# Fitting a helical minibinder to a YdhG-like domain

A surface that mixes oily and polar groups poses a chemical problem: a binder must cover the first without stranding the second away from water. The site on this target, a YdhG-like domain-containing protein from Cytophagales, is such a surface, built largely of strands and loops. The binder is a 65-residue helical miniprotein. All structures and binding outcomes here come from prediction, and none has been measured.

Target, possibly one domain of the full protein: MTASNKVAENVDDYIADFPDEVKNRLLQLRNLIKSTVPEVEEYISYAMPAYTYHGVLIYFSAFKNHIGLYSVPNLHPDFLEKFKPYKTGRGSVQFPHNKALPLDFIKEILEFRISENLKK

Starting binder: MNIRKMFEVLDYIERTKPLSPKEKVLIKQLKAALSEKNPSEDKVILIIDVMEHYEESYKVLMDYL

This is the structural model for those sequences.
């Protein structure tokens, strides 16, 4: 499997474009999202996997040294301490490839985002 | 938001950087968002944030929000 220079049209093709180590991490993340939100809509937006459930839920993408997760509550008071171990942007977090994905934390993020969307 | 400055920076980037296909899509989408009648700051921030993961220097665009 070789990485492609093109923008993928679906999440299967997006994940298939990465080396096996990164691909396995992306599959873990995708499977967590789909198992947490079985009715989630999955598509490509902004050149990356995108998910909606009663509005925008989450995005993710892979880079050379990390996975980026977007639309996360990293500035919310309940999450400030939890995000400190990670590099963050304005609504994003980076998970380095050289460490296990924190699947329990990512699930906590997803459940918070679901709750926010349902309250809208 | 200083939309004119953002376009100037984006045009400079397109002239001077080798861009991956994904970066080209992101720049196109950012220009489209900035061209909307009532540009969404949240959408602009998201796109710039994603761009920063490709190249940290894109964060200069945040100076013009």
């Amino acid at each position: 499997m070789t990485a492609s220079n093109k923008v993928a049209e679906n999440v299967d093709d997006y994940i298939a474009d990465f080396p096996d180590e990164v691909k396995n991490r992306l599959l873990q993340l995708r499977n967590l999202i789909k198992s947490t939100v079985p009715e989630v809509e999955e598509y490509i937006s902004y050149a990356m996997p995108a998910y909606t459930y009663h509005g925008v839920l989450i995005y993710f993408s892979a880079f050379k040294n990390h996975i980026g997760l977007y639309s996360v509550p990293n500035l919310h008071p309940d999450f400030l301490e939890k995000f400190k171990p990670y590099k963050t942007g304005r609504g994003s977090v980076q998970f380095p490839h050289n460490k296990a994905l924190p699947l329990d934390f990512i699930k906590e993020i997803l459940e918070f985002r679901i709750s926010e969307n349902l309250k809208k | 938001m200083n939309i004119r400055k953002m376009f100037e920076v984006l045009d400079y980037i397109e002239r001077t950087k080798p861009l991956s296909p994904k970066e080209k899509v992101l720049i196109k989408q950012l220009k489209a968002a900035l061209s909307e009648k009532n540009p969404s700051e949240d959408k602009v921030i998201l796109i710039i944030d994603v761009m920063e993961h490709y190249e940290e220097s894109y964060k200069v665009l945040m100076d013009y929000l």

Each mutant is made from, and compared with, the working design, meaning the best so far. Mutations are always in the binder.

## Mutant 1

Changing methionine 62 to glutamate is predicted to favor binding strongly. In helix 4, methionine simply rests against the target's Arg90. Glutamate keeps that contact and adds a salt bridge, while the binder's Asp49 gains hydrogen bonds to the backbone of target Arg90 and Gly91. Pairing with the arginine plausibly helps secure this whole loop. The mutant becomes the working design.

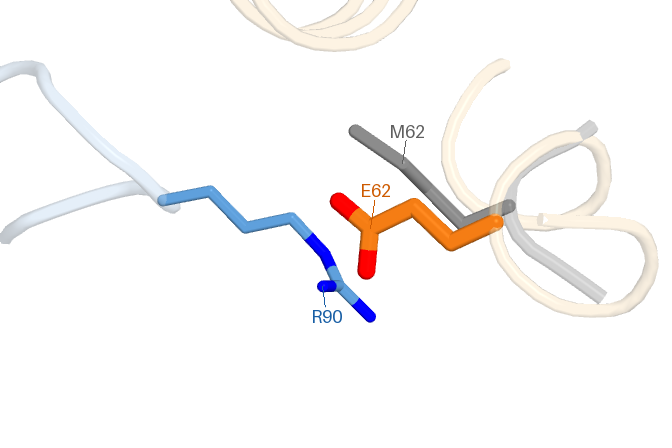
Methionine 62 to glutamate beside Arg90, with the old side chain gray, the new one orange and the target blue. Only one of the repeated predictions is pictured each time, with dashes for its possible hydrogen bonds; the text follows the consensus of the predictions, so the two can differ.

## Mutant 2

Glutamate 62 to isoleucine is predicted to reduce affinity relative to the working design. Isoleucine still lies against target Arg90 but cannot form the salt bridge, and the binder's Asp49 loses touch with target Gly89. Nonpolar contact appears a poor substitute for charge here, and Glu62 stays.

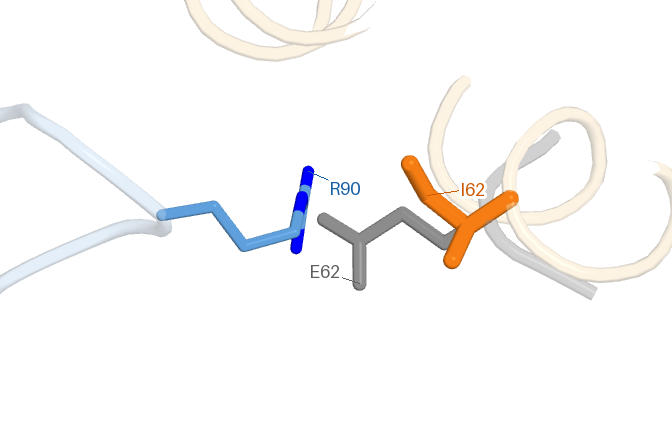
Glutamate 62 to isoleucine, with target Arg90.

## Mutant 3

With isoleucine 27 to valine and histidine 53 to aspartate, the mutant looks like a better binder in the model. Position 27, in helix 2, makes no lasting target contact with either residue. In helix 3, Asp53 keeps histidine's hydrogen bonds to target His66 and Tyr70, and trades the one to Ser92 for one to Gln94. A compact acceptor may suit this cluster of donors, although the two mutations are not tested separately. Both are carried forward.

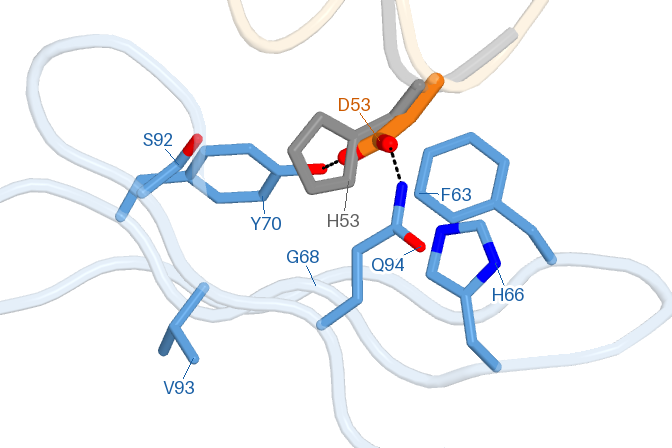
Histidine 53 to aspartate, with target residues including Phe63, His66, Tyr70, Ser92 and Gln94.

## Mutant 4

The computed effect of valine 25 to leucine, leucine 46 to tyrosine and valine 50 to arginine is severely detrimental. No reliable binding pose emerges, so there are no new contacts to read. In the working design, Val25 only grazes the target, whereas Leu46 and Val50 cover target Tyr46, Met48, Tyr59 and Tyr70. Crowding this patch or burying a charge in it could be responsible. The set is discarded.

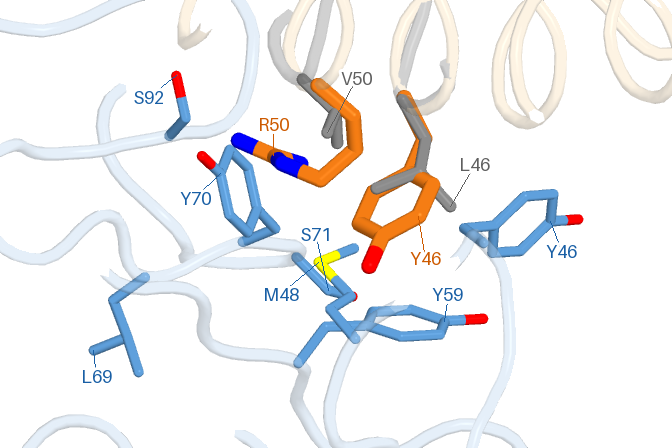
Leucine 46 to tyrosine and valine 50 to arginine, laid onto the earlier pose, with target residues including Tyr46, Met48, Tyr59 and Tyr70.

## Mutant 5

For this binder, leucine 26 to phenylalanine with glutamate 62 to glutamine is expected to hinder binding greatly. Leu26 in helix 2 sits against target Tyr46, which the bulkier phenylalanine hardly reaches. Gln62 hydrogen-bonds to target Arg90 but lacks the charge for a salt bridge. The binder's Asp53 also loses its bond to target His66. Either mutation may contribute, and neither is kept.

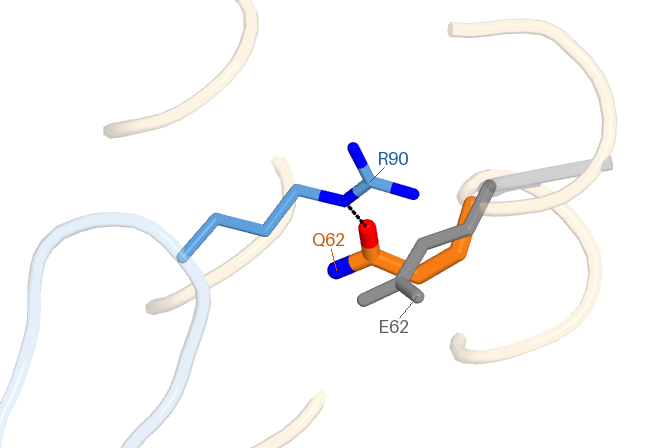
Glutamate 62 to glutamine, with target Arg90.

## Mutant 6

Changing phenylalanine 7 to leucine has a neutral predicted influence on binding. Neither side chain at this helix 1 position makes steady contact with the target, which probably explains the tolerance. The working design is unchanged.

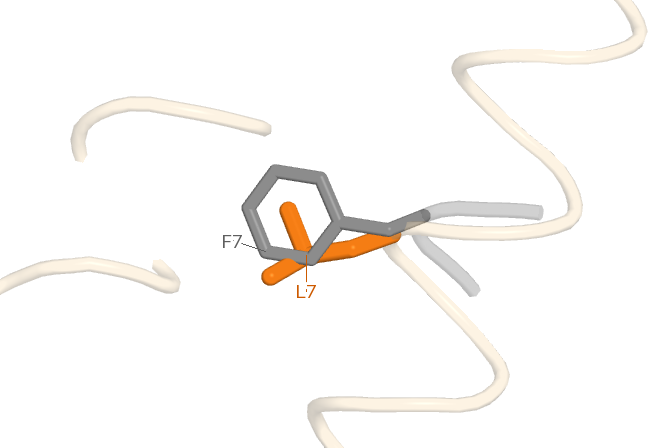
Phenylalanine 7 to leucine, with no target residue near enough to draw.

## Mutant 7

Aspartate 42 to lysine with aspartate 49 to glutamine is predicted to preserve affinity. Both lie in helix 3, but position 42 stays clear of the target. Gln49 retains hydrogen bonds to target Ser92 and the Arg90 backbone, while giving up the one to Gly91. This suggests that a neutral amide can do much of aspartate's job along the loop. The pair is not adopted.

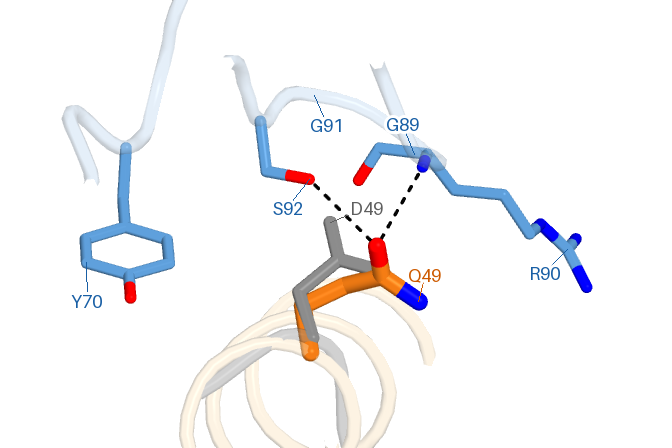
Aspartate 49 to glutamine, with target Tyr70, Gly89, Arg90, Gly91 and Ser92.

## Mutant 8

The aspartate 53 to alanine mutant looks like a worse binder in the prediction. Alanine still touches target Phe63, but the hydrogen bonds to His66, Tyr70 and Gln94 disappear, and the binder's Asp49 loosens its hold on the target loop. This single change supports a real role for the carboxylate, and Asp53 stays.

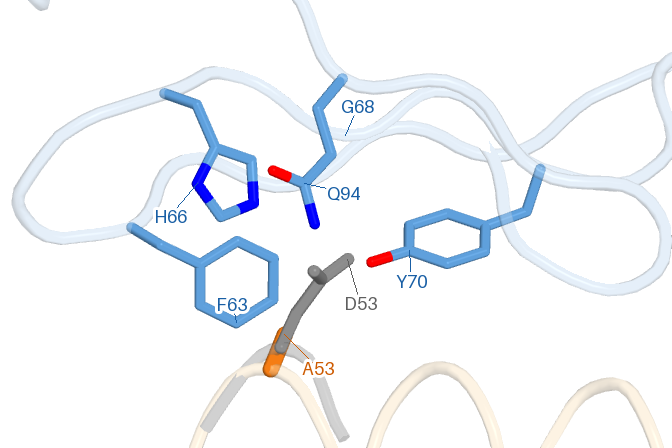
Aspartate 53 to alanine, with target Phe63, His66, Gly68, Tyr70 and Gln94.

## Mutant 9

The modelled effect of aspartate 53 to serine with glutamate 62 to glutamine is detrimental. The short serine bonds to target His66 but not to Tyr70 or Gln94. Gln62 drifts off target Arg90, and the binder's Asp49 loses its backbone hydrogen bonds to that loop. The binder's Glu41 pairs with Arg90 instead, apparently without making up the difference. Neither mutation is retained.

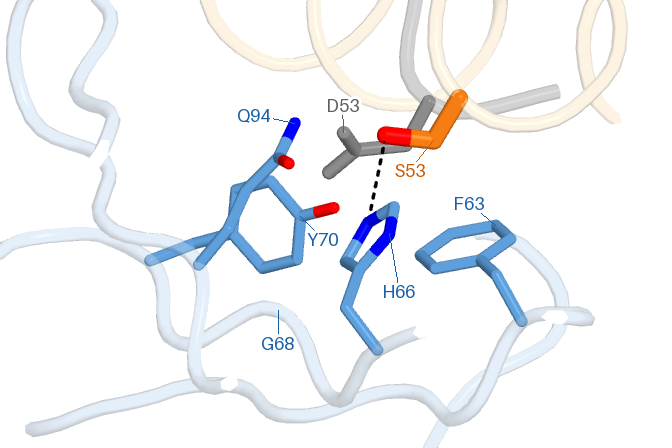
Aspartate 53 to serine, with target Phe63, His66, Gly68, Tyr70 and Gln94.

## Mutant 10

For this binder, glutamate 62 to aspartate with leucine 65 to valine is computed to be binding-neutral. Both shorter side chains, one in helix 4 and one at the chain's end, only brush target Arg90, and the salt bridge is gone. The contacts do not explain why this costs so little, though a negative charge near the arginine may be enough. The working design stands.

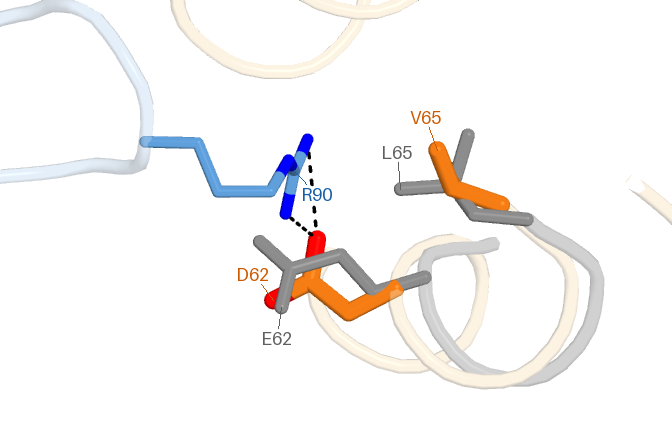
Glutamate 62 to aspartate and leucine 65 to valine, with target Arg90.

## Mutant 11

Changing proline 21 to serine is predicted to leave binding about the same. Proline, early in helix 2, leans on target Asn5, whereas serine only skims Asn5, Lys6 and Val7. Contact with this loop at the interface's edge seems to matter little. Pro21 remains.

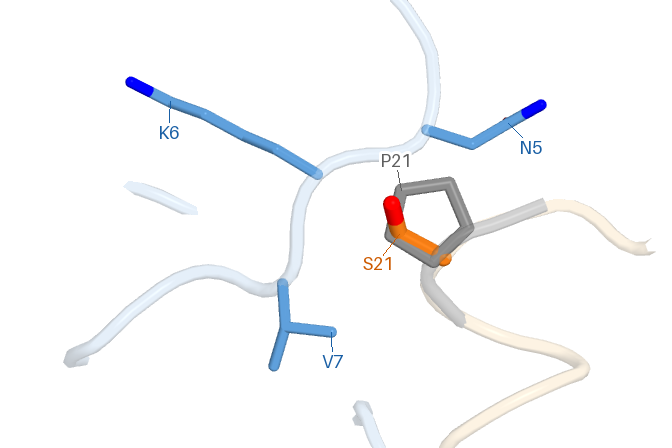
Proline 21 to serine, with target Asn5, Lys6 and Val7.

## Mutant 12

Proline 21 to leucine, glutamine 29 to serine and tyrosine 54 to glutamine together are expected to preserve affinity. Leu21 spreads across target Asn5, Lys6 and Val7, while Ser29 and Gln54 maintain contact with target Tyr46 and Phe63, respectively. The binder's Lys22 gains a hydrogen bond to target Ser61 as Asp53 loses its bond to target His66. These positions may be permissive, or gains and losses may cancel. Nothing is carried forward.

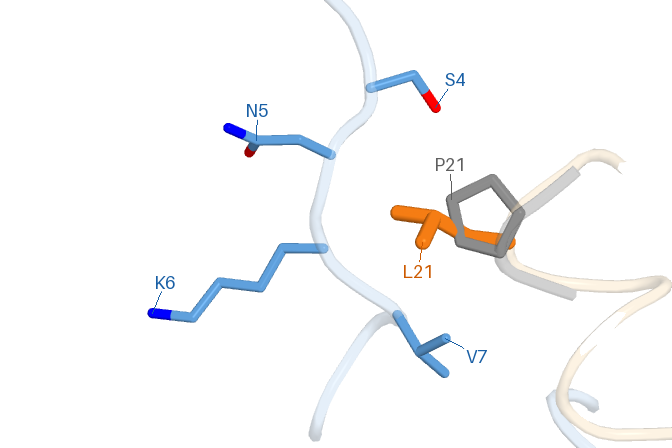
Proline 21 to leucine, with target Ser4, Asn5, Lys6 and Val7.

## Mutant 13

With lysine 22 to tyrosine, aspartate 49 to threonine and valine 50 to methionine, the mutant looks like a worse binder in the model. The pose shifts. Tyr22 meets target Val7 and Ala47 but lacks lysine's hydrogen bond to the Ser4 backbone. Thr49 holds only target Ser92, abandoning the loop backbone, while Met50 extends to target Tyr46 and Tyr59. The lost polar contacts may outweigh the added packing, but the mutations cannot be judged individually. The set is dropped.

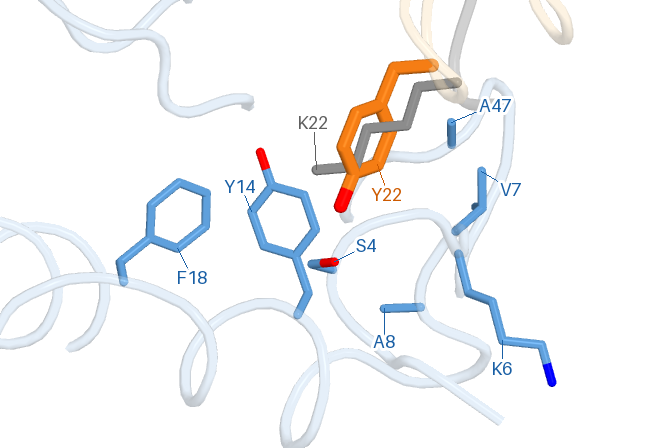
Lysine 22 to tyrosine, with target residues including Ser4, Lys6, Val7 and Ala47.

## Mutant 14

The predicted effect of leucine 46 to glutamine is strongly detrimental. From helix 3, leucine nestles among target Tyr46, Tyr59 and Tyr70. Glutamine makes only glancing contact with Tyr46, Tyr59 and Ser71. Though similar in size, it brings an amide that is costly to remove from water, and these rings probably offer it little in return. Leu46 stays.

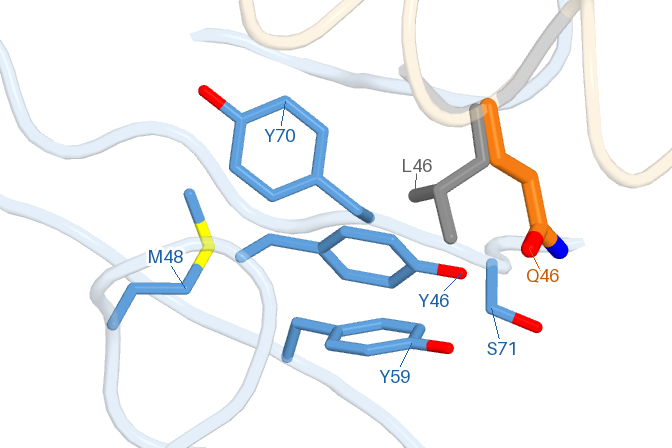
Leucine 46 to glutamine, with target Tyr46, Met48, Tyr59, Tyr70 and Ser71.

## Mutant 15

For this binder, aspartate 53 to tyrosine is predicted to hinder binding severely. The ring lies against target Phe63 and His66 but makes none of aspartate's hydrogen bonds. The binder's Asp49 also loses contact with target Tyr70 and Gly89, and its bond to the Arg90 backbone. Since alanine costs less, bulk seems to add a penalty by disturbing neighboring contacts. The mutation is not kept.

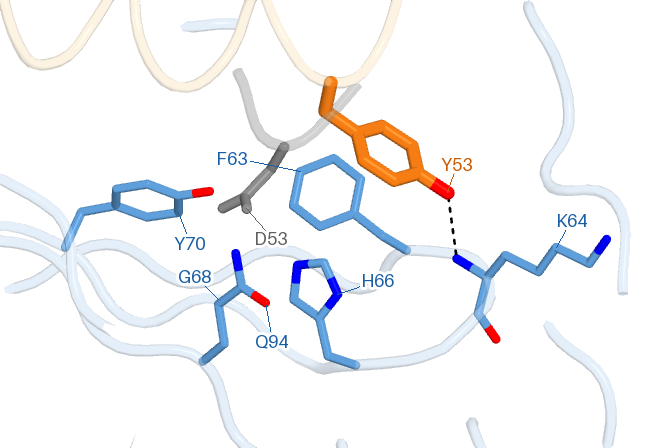
Aspartate 53 to tyrosine, with target residues including Phe63, His66, Tyr70 and Gln94.

## Mutant 16

Changing isoleucine 45 to valine has a neutral computed influence on binding. Both branched side chains rest on target Arg90 from helix 3, so isoleucine's extra carbon appears dispensable. The working design keeps Ile45.

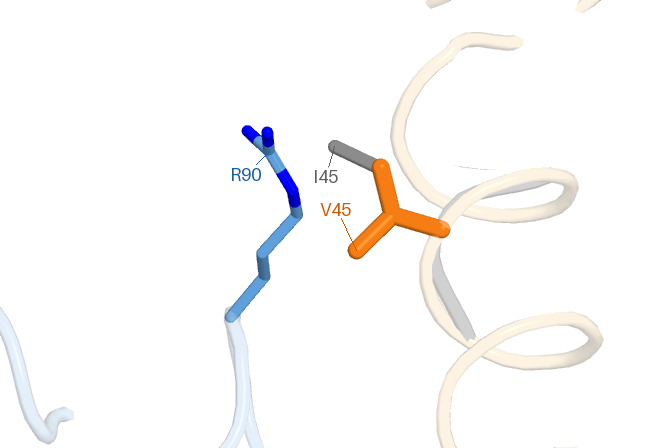
Isoleucine 45 to valine, with target Arg90.

## Mutant 17

Lysine 22 to tyrosine, valine 50 to isoleucine and aspartate 53 to tryptophan together are predicted to reduce affinity sharply. Tyr22 again forgoes the bond to target Ser4, and Ile50 adds contact with target Tyr46. Trp53 sprawls over target Phe63, Tyr70, Lys87 and Gln94 without hydrogen bonding, while the binder's Leu46 and Asp49 both leave Tyr70. The resemblance to mutant 15 makes tryptophan a likely, though unproven, cause. All are discarded.

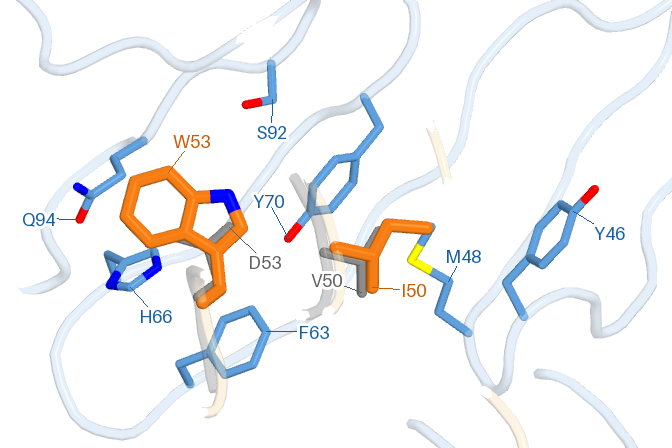
Aspartate 53 to tryptophan and valine 50 to isoleucine, with target residues including Tyr46, Met48, Phe63, Tyr70 and Gln94.

## Mutant 18

With leucine 26 to methionine, aspartate 53 to asparagine and glutamate 62 to lysine, the mutant looks like a much worse binder in the prediction. Met26 maintains contact with target Tyr46. Asn53 still bonds to target His66 and Tyr70, but not Gln94. Lys62 leaves target Arg90, as like charges would suggest, and the binder's Glu41 takes over the salt bridge. Removing one negative charge and reversing another plausibly explains the decline. None is adopted.

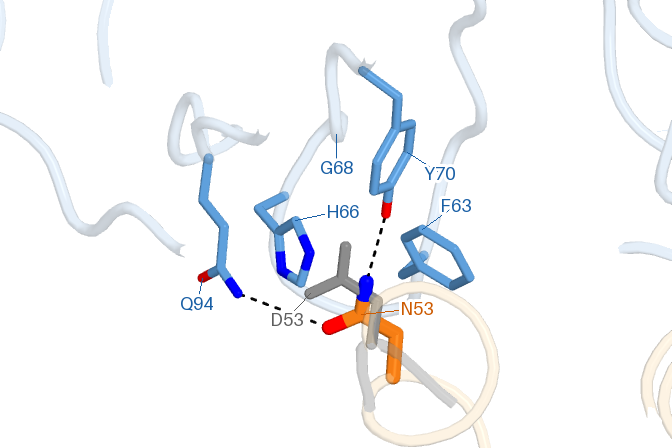
Aspartate 53 to asparagine, with target Phe63, His66, Gly68, Tyr70 and Gln94.

## Mutant 19

The computed effect of glutamine 29 to aspartate, aspartate 42 to lysine and valine 50 to methionine is favorable. Asp29 keeps the contact with target Tyr46, and Lys42 stays off the interface. Valine covers target Met48 and Tyr70, whereas the longer, flexible Met50 also reaches Tyr46 and Tyr59. The binder's Val25 settles onto target Tyr46 and Ala47 as Leu46 releases Tyr46. Fuller packing is a reasonable explanation, but methionine is never tested alone and also appears in the less successful mutant 13. All three mutations are carried forward.

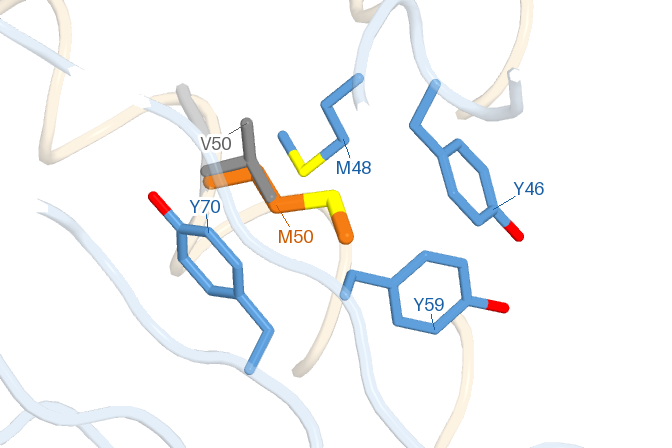
Valine 50 to methionine, with target Tyr46, Met48, Tyr59 and Tyr70.

## The final design

Mutant 19 is the best overall, with a confidently modelled interface and far better predicted binding than the start. It carries Val27, Asp29, Lys42, Met50, Asp53 and Glu62.

Final binder: MNIRKMFEVLDYIERTKPLSPKEKVLVKDLKAALSEKNPSEKKVILIIDMMEDYEESYKVLEDYL

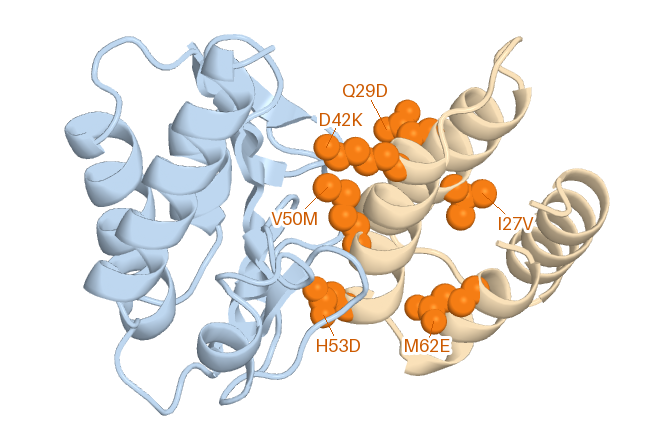
The final complex, with the target pale blue, the binder pale orange and the side chains that differ from the start as orange spheres.

## What this target wants

The predictions favor a nonpolar center flanked by well-placed acidic groups. Binder positions 46 and 50 cover the target's Tyr46, Met48, Tyr59 and Tyr70. Leucine suits 46, and methionine at 50 is part of the best combination. The binder's Val25, Leu26 and Ile47 complete the packing around target Tyr46.

On the polar flanks, the models prefer aspartate at binder position 53, facing target His66, Tyr70 and Gln94, and an acid at 62, near target Arg90. Position 49 appears to need a side chain that can hydrogen-bond to both target Ser92 and the adjacent loop backbone, as aspartate and glutamine do. Binder positions 7, 21 and 45 tolerate the substitutions tried.

The predictions argue against a polar amide at 46, against stripping the hydrogen-bonding group from 53 or putting a large aromatic there, and against losing the negative charge at 62. Tyrosine at 46 with arginine at 50 is also suspect, though tested only within a larger set.